# A helical minibinder against a DUF2283 protein

The target is a DUF2283 domain-containing protein from Corynebacterium, possibly a single domain of it.

Target sequence: MNFNYDPEADAAYLAISQSGALPEKQISAITTEGMEGEIEIDVDEDGKVIGIEFVNASLILPADYLRK

Starting binder, 80 residues: GPSAETRRRRFRVAEAYLERLERDAPEMAALFRELVELHEREGATPDELIREARRRGLFPDPMSFVLFRRQLIDYLEGLQ

Backbone model:
């Protein structure tokens, strides 16, 4: 599956690349007022977005999405 | 930055993650401990440690690496 959630860490990851490539860099600390977590965007060495990490996922994603 | 309470909570979660690694993925647990030691003994930055973790090639899928990375950062922040 492209989306994975670890409830113990409350961390979720949406993998965009299907290659299994590991991220080179991140765009970090993406958040705004009222958001009780953050988004991290993973980028490969070619400048492509390959995944999105959700920190405090239960507080920033809809609960019905996380049940999957 | 995060409150002291948040840093303590994240550290406890990272400790539990390391215990889980010791049971389920001992090679990843050994890497985690090695990277913590490099930080403490040699002053390696979190970015340097994450780069070394990626280089080792122990992660079967991207989520396993991303989770390891998250927990390592939280662990190191909690040691201070």
């Amino acid at each position: 599956m492209n989306f994975n959630y670890d409830p113990e860490a409350d961390a979720a990851y949406l993998a965009i690349s299907q290659s299994g490539a590991l991220p080179e860099k991140q765009i970090s600390a993406i958040t705004t007022e009222g958001m009780e977590g953050e988004i991290e965007i993973d980028v490969d060495e070619d400048g492509k977005v390959i995944g999105i990490e959700f920190v405090n996922a239960s507080l920033i994603l809809p609960a019905d999405y996380l049940r999957k | 930055g995060p409150s002291a309470e948040t840093r303590r909570r994240r550290f406890r979660v990272a400790e539990a993650y390391l215990e889980r690694l010791e049971r389920d993925a001992p090679e990843m647990a050994a890497l985690f401990r090695e990277l913590v030691e490099l930080h403490e003994r040699e002053g390696a930055t979190p970015d340097e440690l994450i780069r070394e973790a990626r280089r080792r090639g122990l992660f079967p899928d991207p989520m396993s690496f991303v989770l390891f990375r998250r927990q390592l950062i939280d662990y190191l922040e909690g040691l201070q």

The site consists of strands and adjoining loops. The target's Tyr13, Leu22 and Pro23 offer nonpolar surface, while its Asp6, Glu8, Glu24, Glu40, Asp42 and Glu53 supply negative charge. The binder meets them mainly through helix 4, with further contacts from helices 1 and 3.

All structures here are computed, and every binding outcome is inferred from them without measurement. Each candidate is made from, and compared with, the working design, the best one so far.

## 1. Valine 13 to glutamate

The binder's Val13, in helix 1, grazes target Glu8 and Ala9. The expectation is that glutamate weakens binding. The candidate cannot be placed reliably on the target, perhaps because the added carboxylate repels target Glu8.

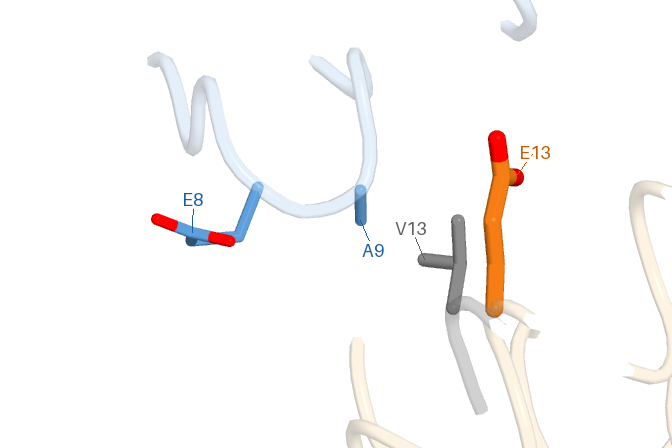
Valine 13 to glutamate, with the old side chain gray, the new one orange, and target Glu8 and Ala9 blue. Only one of the repeated predictions is pictured each time, with dashes for its possible hydrogen bonds; only those that persist from model to model count as bonds in the text.

## 2. Valine 66 and leucine 67 to tyrosine

In helix 4, Val66 rests against target Tyr13 and Glu53, and Leu67 against target Asp6. Per the model, the two tyrosines probably lower affinity. No dependable pose emerges. The rings may crowd the interface, though neither is tested alone.

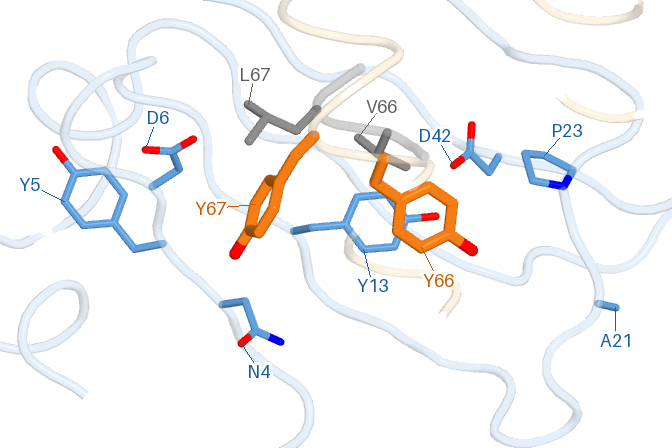
Valine 66 and leucine 67 to tyrosine, near target Asn4, Asp6 and Tyr13.

## 3. Arginine 69 to lysine

Arg69, in helix 4, forms salt bridges with target Asp42 and Glu53 and leans on Gln26. The call for lysine is that predicted binding is about flat, so arginine stays. Lys69 keeps target Gln26 and Glu53 and trades Asp42 for Glu40, suggesting that this acidic cluster accepts either cation.

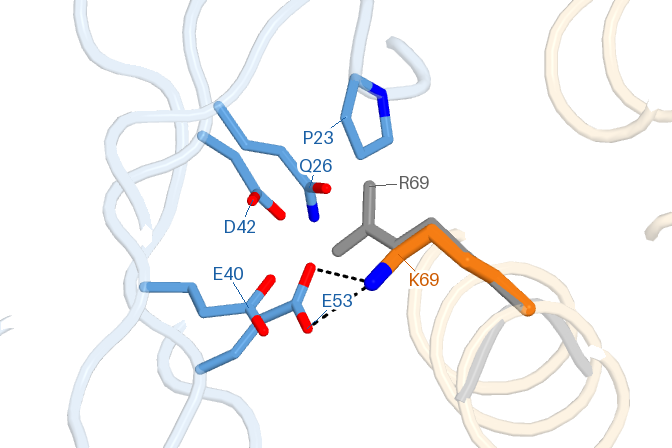
Arginine 69 to lysine, with target Gln26, Glu40, Asp42 and Glu53.

## 4. Proline 62 to isoleucine, arginine 69 to methionine

Pro62, in helix 4, touches target Gly20, while Arg69 pairs with target Asp42 and Glu53. The predicted consequence is weakened binding, and the binder's placement becomes uncertain. Losing the positive charge is a plausible cause, but isoleucine's share is unknown.

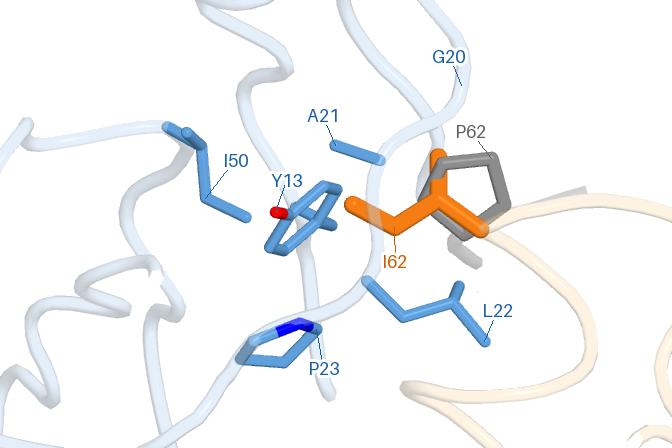
Proline 62 to isoleucine, with target Tyr13, Gly20 and Leu22.

## 5. Proline 62 to aspartate, valine 66 to asparagine

Pro62 lies against target Gly20, and Val66 against target Tyr13 and Glu53. Relative to the working design, the computed outcome is a large loss, with no trustworthy pose. Polar groups probably cover the nonpolar surface poorly, and aspartate brings negative charge to an acidic site.

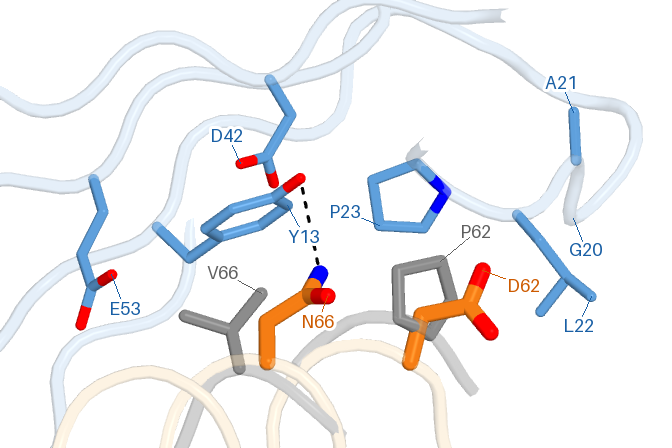
Proline 62 to aspartate and valine 66 to asparagine, with target Tyr13, Gly20 and Glu53.

## 6. Arginine 54 to lysine, proline 62 to valine

Arg54, in helix 3, contacts target Leu22 and forms a salt bridge with Glu24. Pro62 meets only target Gly20. The modelled effect on binding is favorable, and both mutations enter the working design.

Lys54 keeps the bridge and adds hydrogen bonds to the backbone of target Leu22 and Pro23, while Val62 spreads across target Tyr13, Gly20 and Leu22. Elsewhere, binder Arg10 gains a hydrogen bond to target Asn56, and binder Arg20 and Arg70 release target Asp6 and Glu40, respectively. A closer fit to the loop may explain the gain, which could come from either mutation or both.

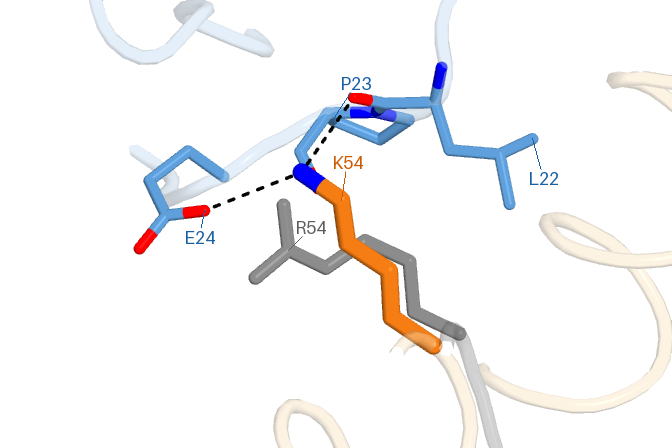
Arginine 54 to lysine, with target Leu22, Pro23 and Glu24.

## 7. Valine 13 to alanine, arginine 69 to methionine

Val13 brushes target Glu8 and Ala9, and Arg69 engages target Gln26, Asp42 and Glu53. The expectation is that this pair weakens binding. Neither new residue holds a steady contact. As in candidate 4, methionine cannot replace the salt bridges, although alanine may also contribute.

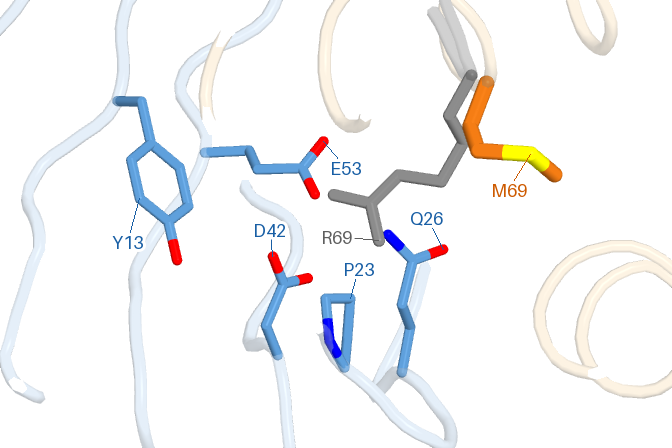
Arginine 69 to methionine, with target Gln26, Asp42 and Glu53.

## 8. Valine 13 and arginine 55 to glutamate

Val13 sits at the edge of target Glu8 and Ala9, while Arg55, in helix 3, has no lasting target contact. Per the model, the glutamates probably lower affinity sharply. Glu13 only skims target Glu8, and Glu55 stays unengaged. The contacts explain little, so longer-range repulsion from the acidic site may be responsible.

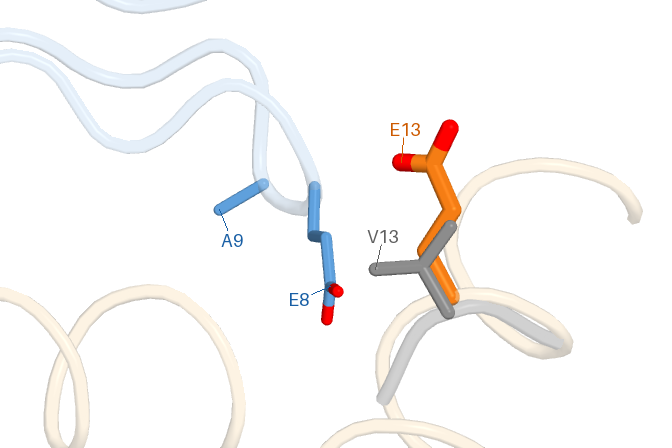
Valine 13 to glutamate, beside target Glu8 and Ala9.

## 9. Arginine 70 to asparagine

Arg70, in helix 4, bridges to target Glu53 and lies against Val55. The call for asparagine is that predicted binding is down. Asn70 hydrogen-bonds to target Glu53 but no longer reaches Val55. A short, neutral amide seems to replace neither the charge nor the reach of arginine.

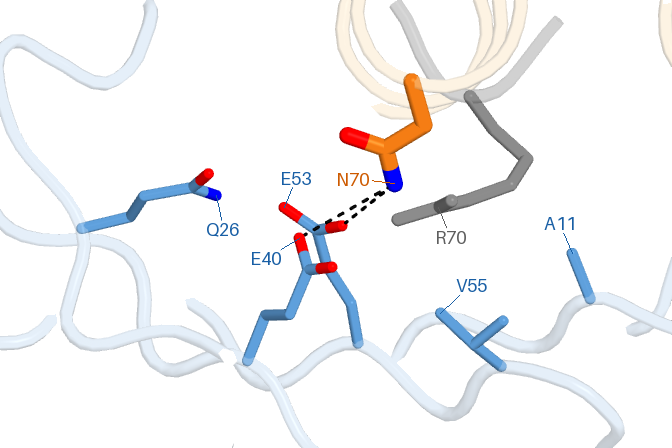
Arginine 70 to asparagine, with target Glu40, Glu53 and Val55.

## 10. Arginine 69 to alanine

Arg69 spans target Gln26, Asp42 and Glu53. The predicted consequence of alanine is greatly weakened binding. Ala69 retains none of these contacts, and binder Arg70 also loses its bridge to target Glu53. Together with the tolerance of lysine, this single mutation argues for a long, positive side chain here.

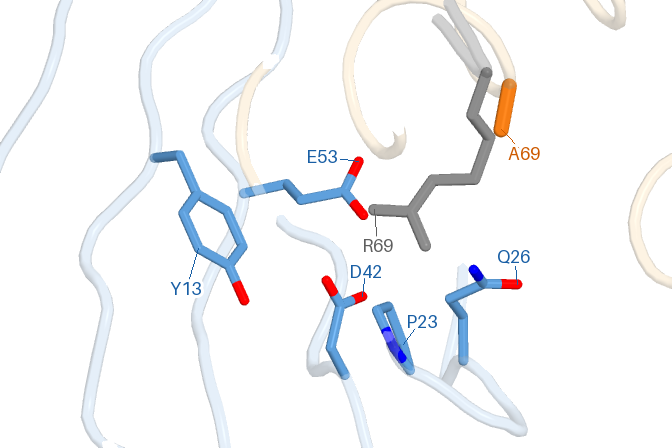
Arginine 69 to alanine, with target Gln26, Asp42 and Glu53.

## 11. Phenylalanine 65 to tryptophan, valine 66 to tyrosine

Phe65, in helix 4, covers target Leu22 and Pro23, and Val66 meets target Tyr13 and Glu53. Against the working design, the computed outcome is a loss.

Trp65 keeps the same partners, and Tyr66 adds hydrogen bonds to target Asn4 and the Ala11 backbone. However, binder Lys54 and Val62 lose part of their hold on the target loop from Gly20 to Pro23. The added bulk may buy new contacts at the expense of the existing fit.

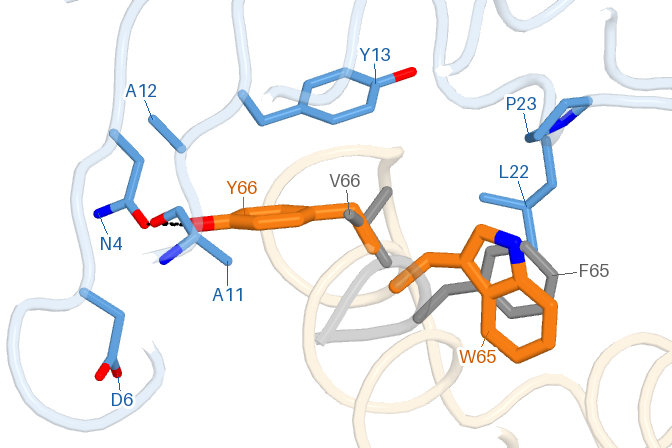
Phenylalanine 65 to tryptophan and valine 66 to tyrosine, with target Asn4, Ala11, Tyr13 and Leu22.

## 12. Arginine 20 to tyrosine, valine 62 to glutamate

Arg20, in helix 1, pairs with target Glu8, and Val62 covers target Tyr13, Gly20 and Leu22. Per the model, these mutations probably lower affinity. Tyr20 finds no stable partner. Glu62 hydrogen-bonds to target Tyr13 but sits near the like-charged Asp42. Both repulsion and the lost salt bridge could contribute.

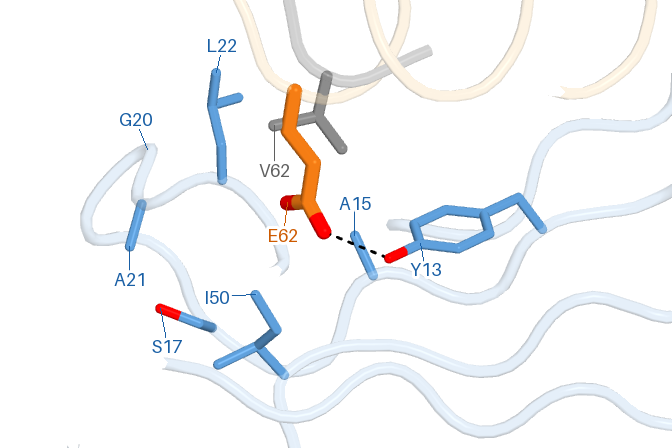
Valine 62 to glutamate, with target Tyr13, Gly20 and Leu22.

## 13. Phenylalanine 65 to lysine

The Phe65 ring rests on target Leu22 and Pro23. The call for lysine is that predicted binding is far down, and no convincing pose remains. Even on an acidic target, positive charge appears unhelpful when it replaces a ring lying on nonpolar surface.

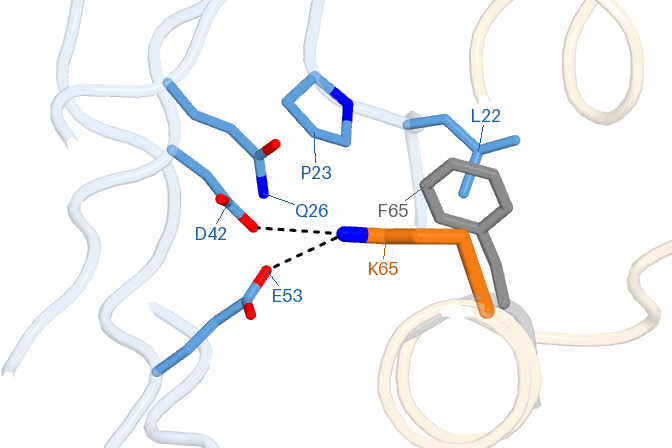
Phenylalanine 65 to lysine, with target Leu22, Pro23 and Asp42.

## 14. Phenylalanine 65 to serine

Serine now replaces the same ring over target Leu22 and Pro23. The modelled effect on binding is detrimental. Ser65 touches only target Leu22, and binder Lys54 loses its hydrogen bonds to the target backbone. Phenylalanine probably helps seat its neighbors as well as supplying its own packing.

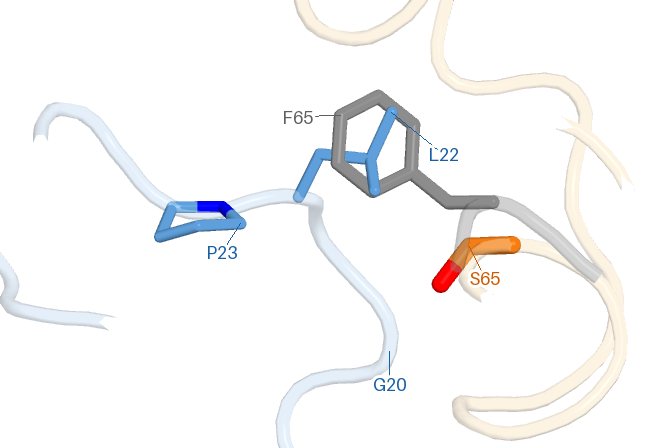
Phenylalanine 65 to serine, with target Gly20, Leu22 and Pro23.

## 15. Arginine 10 to leucine, aspartate 61 to valine

Arg10, in helix 1, hydrogen-bonds to target Asn56, and Asp61, in a binder loop, grazes target Leu22. The expectation is that the pair greatly weakens binding. No reliable complex is available to show why. Leucine cannot make the side-chain hydrogen bond, and Asp61 might stabilize the start of helix 4.

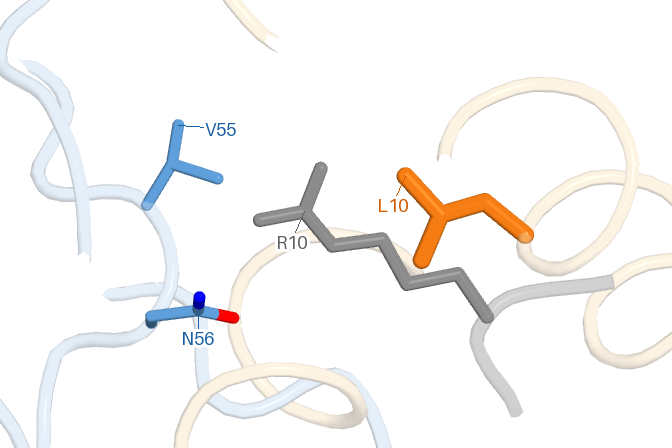
Arginine 10 to leucine, overlaid on the working design's pose, with target Val55 and Asn56.

## 16. Valine 62 to tyrosine

Val62 contacts target Tyr13, Gly20 and Leu22. Per the model, tyrosine probably boosts affinity, and it joins the working design. Tyr62 reaches target Ala15, Pro23, Ile50 and Gly51 and hydrogen-bonds to Asp42. The ring likely buries more surface while offering a neutral hydroxyl to the acid that glutamate would repel.

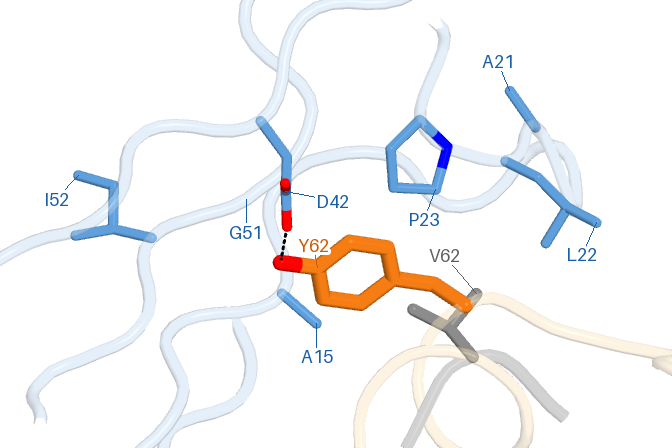
Valine 62 to tyrosine, with target Ala15, Pro23, Asp42 and Gly51.

## 17. Tyrosine 62 to valine, glutamine 71 to glycine

Tyr62 sits among target Ala15, Pro23, Asp42, Ile50 and Gly51. Gln71, in helix 4, lightly touches target Asp6 and Ala9. Against the working design, the computed outcome is a gain, and both mutations are carried forward.

Val62 returns to target Tyr13, Gly20 and Leu22, and Gly71 makes no steady contact. The pose shifts, letting binder Arg9 engage target Asp10 and Asn56, and binder Arg10 bond to the backbone of target Ala9. Only Gly71 distinguishes this design from candidate 6, so glycine appears responsible, perhaps by making room for helix 1 to approach.

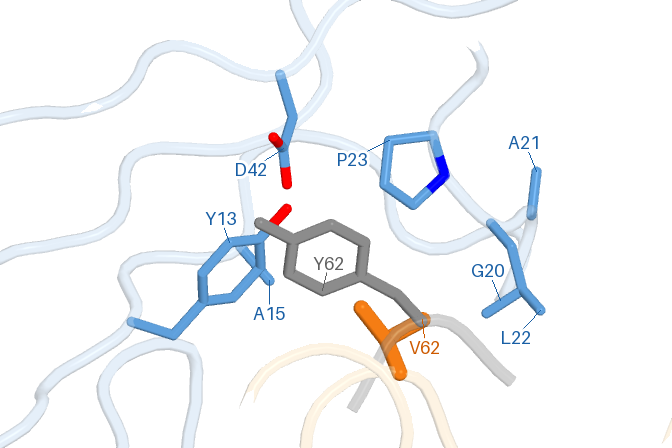
Tyrosine 62 to valine, with target Tyr13, Gly20, Leu22 and Asp42.

## 18. Glutamate 40 to arginine, valine 66 to alanine

The binder's Glu40, in helix 2, has no persistent target contact, while Val66 meets target Tyr13 and Glu53. The modelled effect on binding is detrimental, so the working design stands. Arg40 remains unengaged, and Ala66 keeps only target Tyr13. Reduced packing is a likely cause, though an indirect effect of Arg40 is possible.

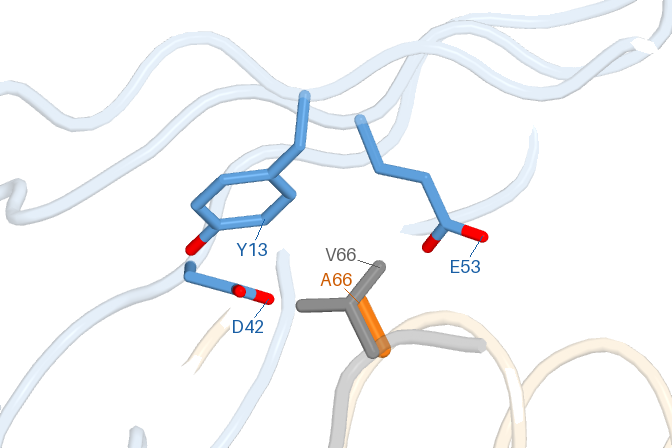
Valine 66 to alanine, with target Tyr13, Asp42 and Glu53.

## What this target wants from a binder

The best design is candidate 17, predicted to bind far better than the start. It carries arginine 54 to lysine, proline 62 to valine and glutamine 71 to glycine.

Final sequence: GPSAETRRRRFRVAEAYLERLERDAPEMAALFRELVELHEREGATPDELIREAKRRGLFPDVMSFVLFRRGLIDYLEGLQ

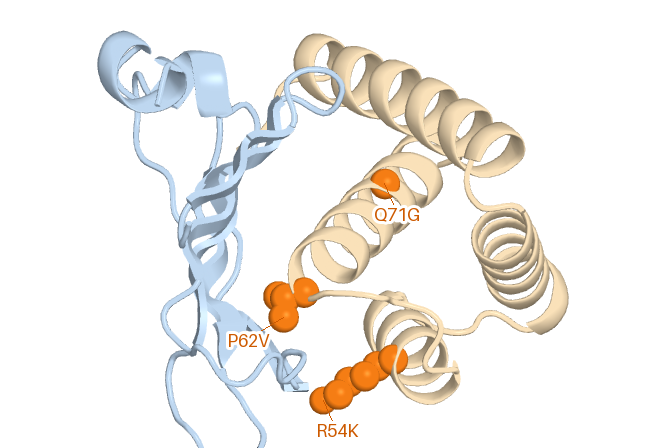
The final complex, with the target pale blue, the binder pale orange, and side chains that differ from the start as orange spheres.

The predictions favor a nonpolar center on helix 4, with Phe65 over target Leu22 and Pro23 and a compact Val66 against target Tyr13. Binder position 62 accepts valine or tyrosine. Tyrosine does better in the direct comparison but is untested with Gly71. The binder's Met63 and Leu67 add packing, though neither is probed alone.

Around that center, they favor long, positive side chains: arginine or lysine at binder position 69 and arginine at 70, facing target Glu40, Asp42 and Glu53. On one flank, binder Lys54 holds target Glu24 and the adjacent backbone. On the other, binder Arg9, Arg10 and Arg20 engage target Asn56 and the stretch from Asp6 to Asp10, apparently helped by glycine at binder position 71.

The predictions disfavor removing the charge at binder positions 69 or 70, placing lysine or serine at 65, and adding glutamate at 13. Acids at 62 and larger, smaller or polar residues at 66 also look unfavorable, though that evidence comes only from paired mutations.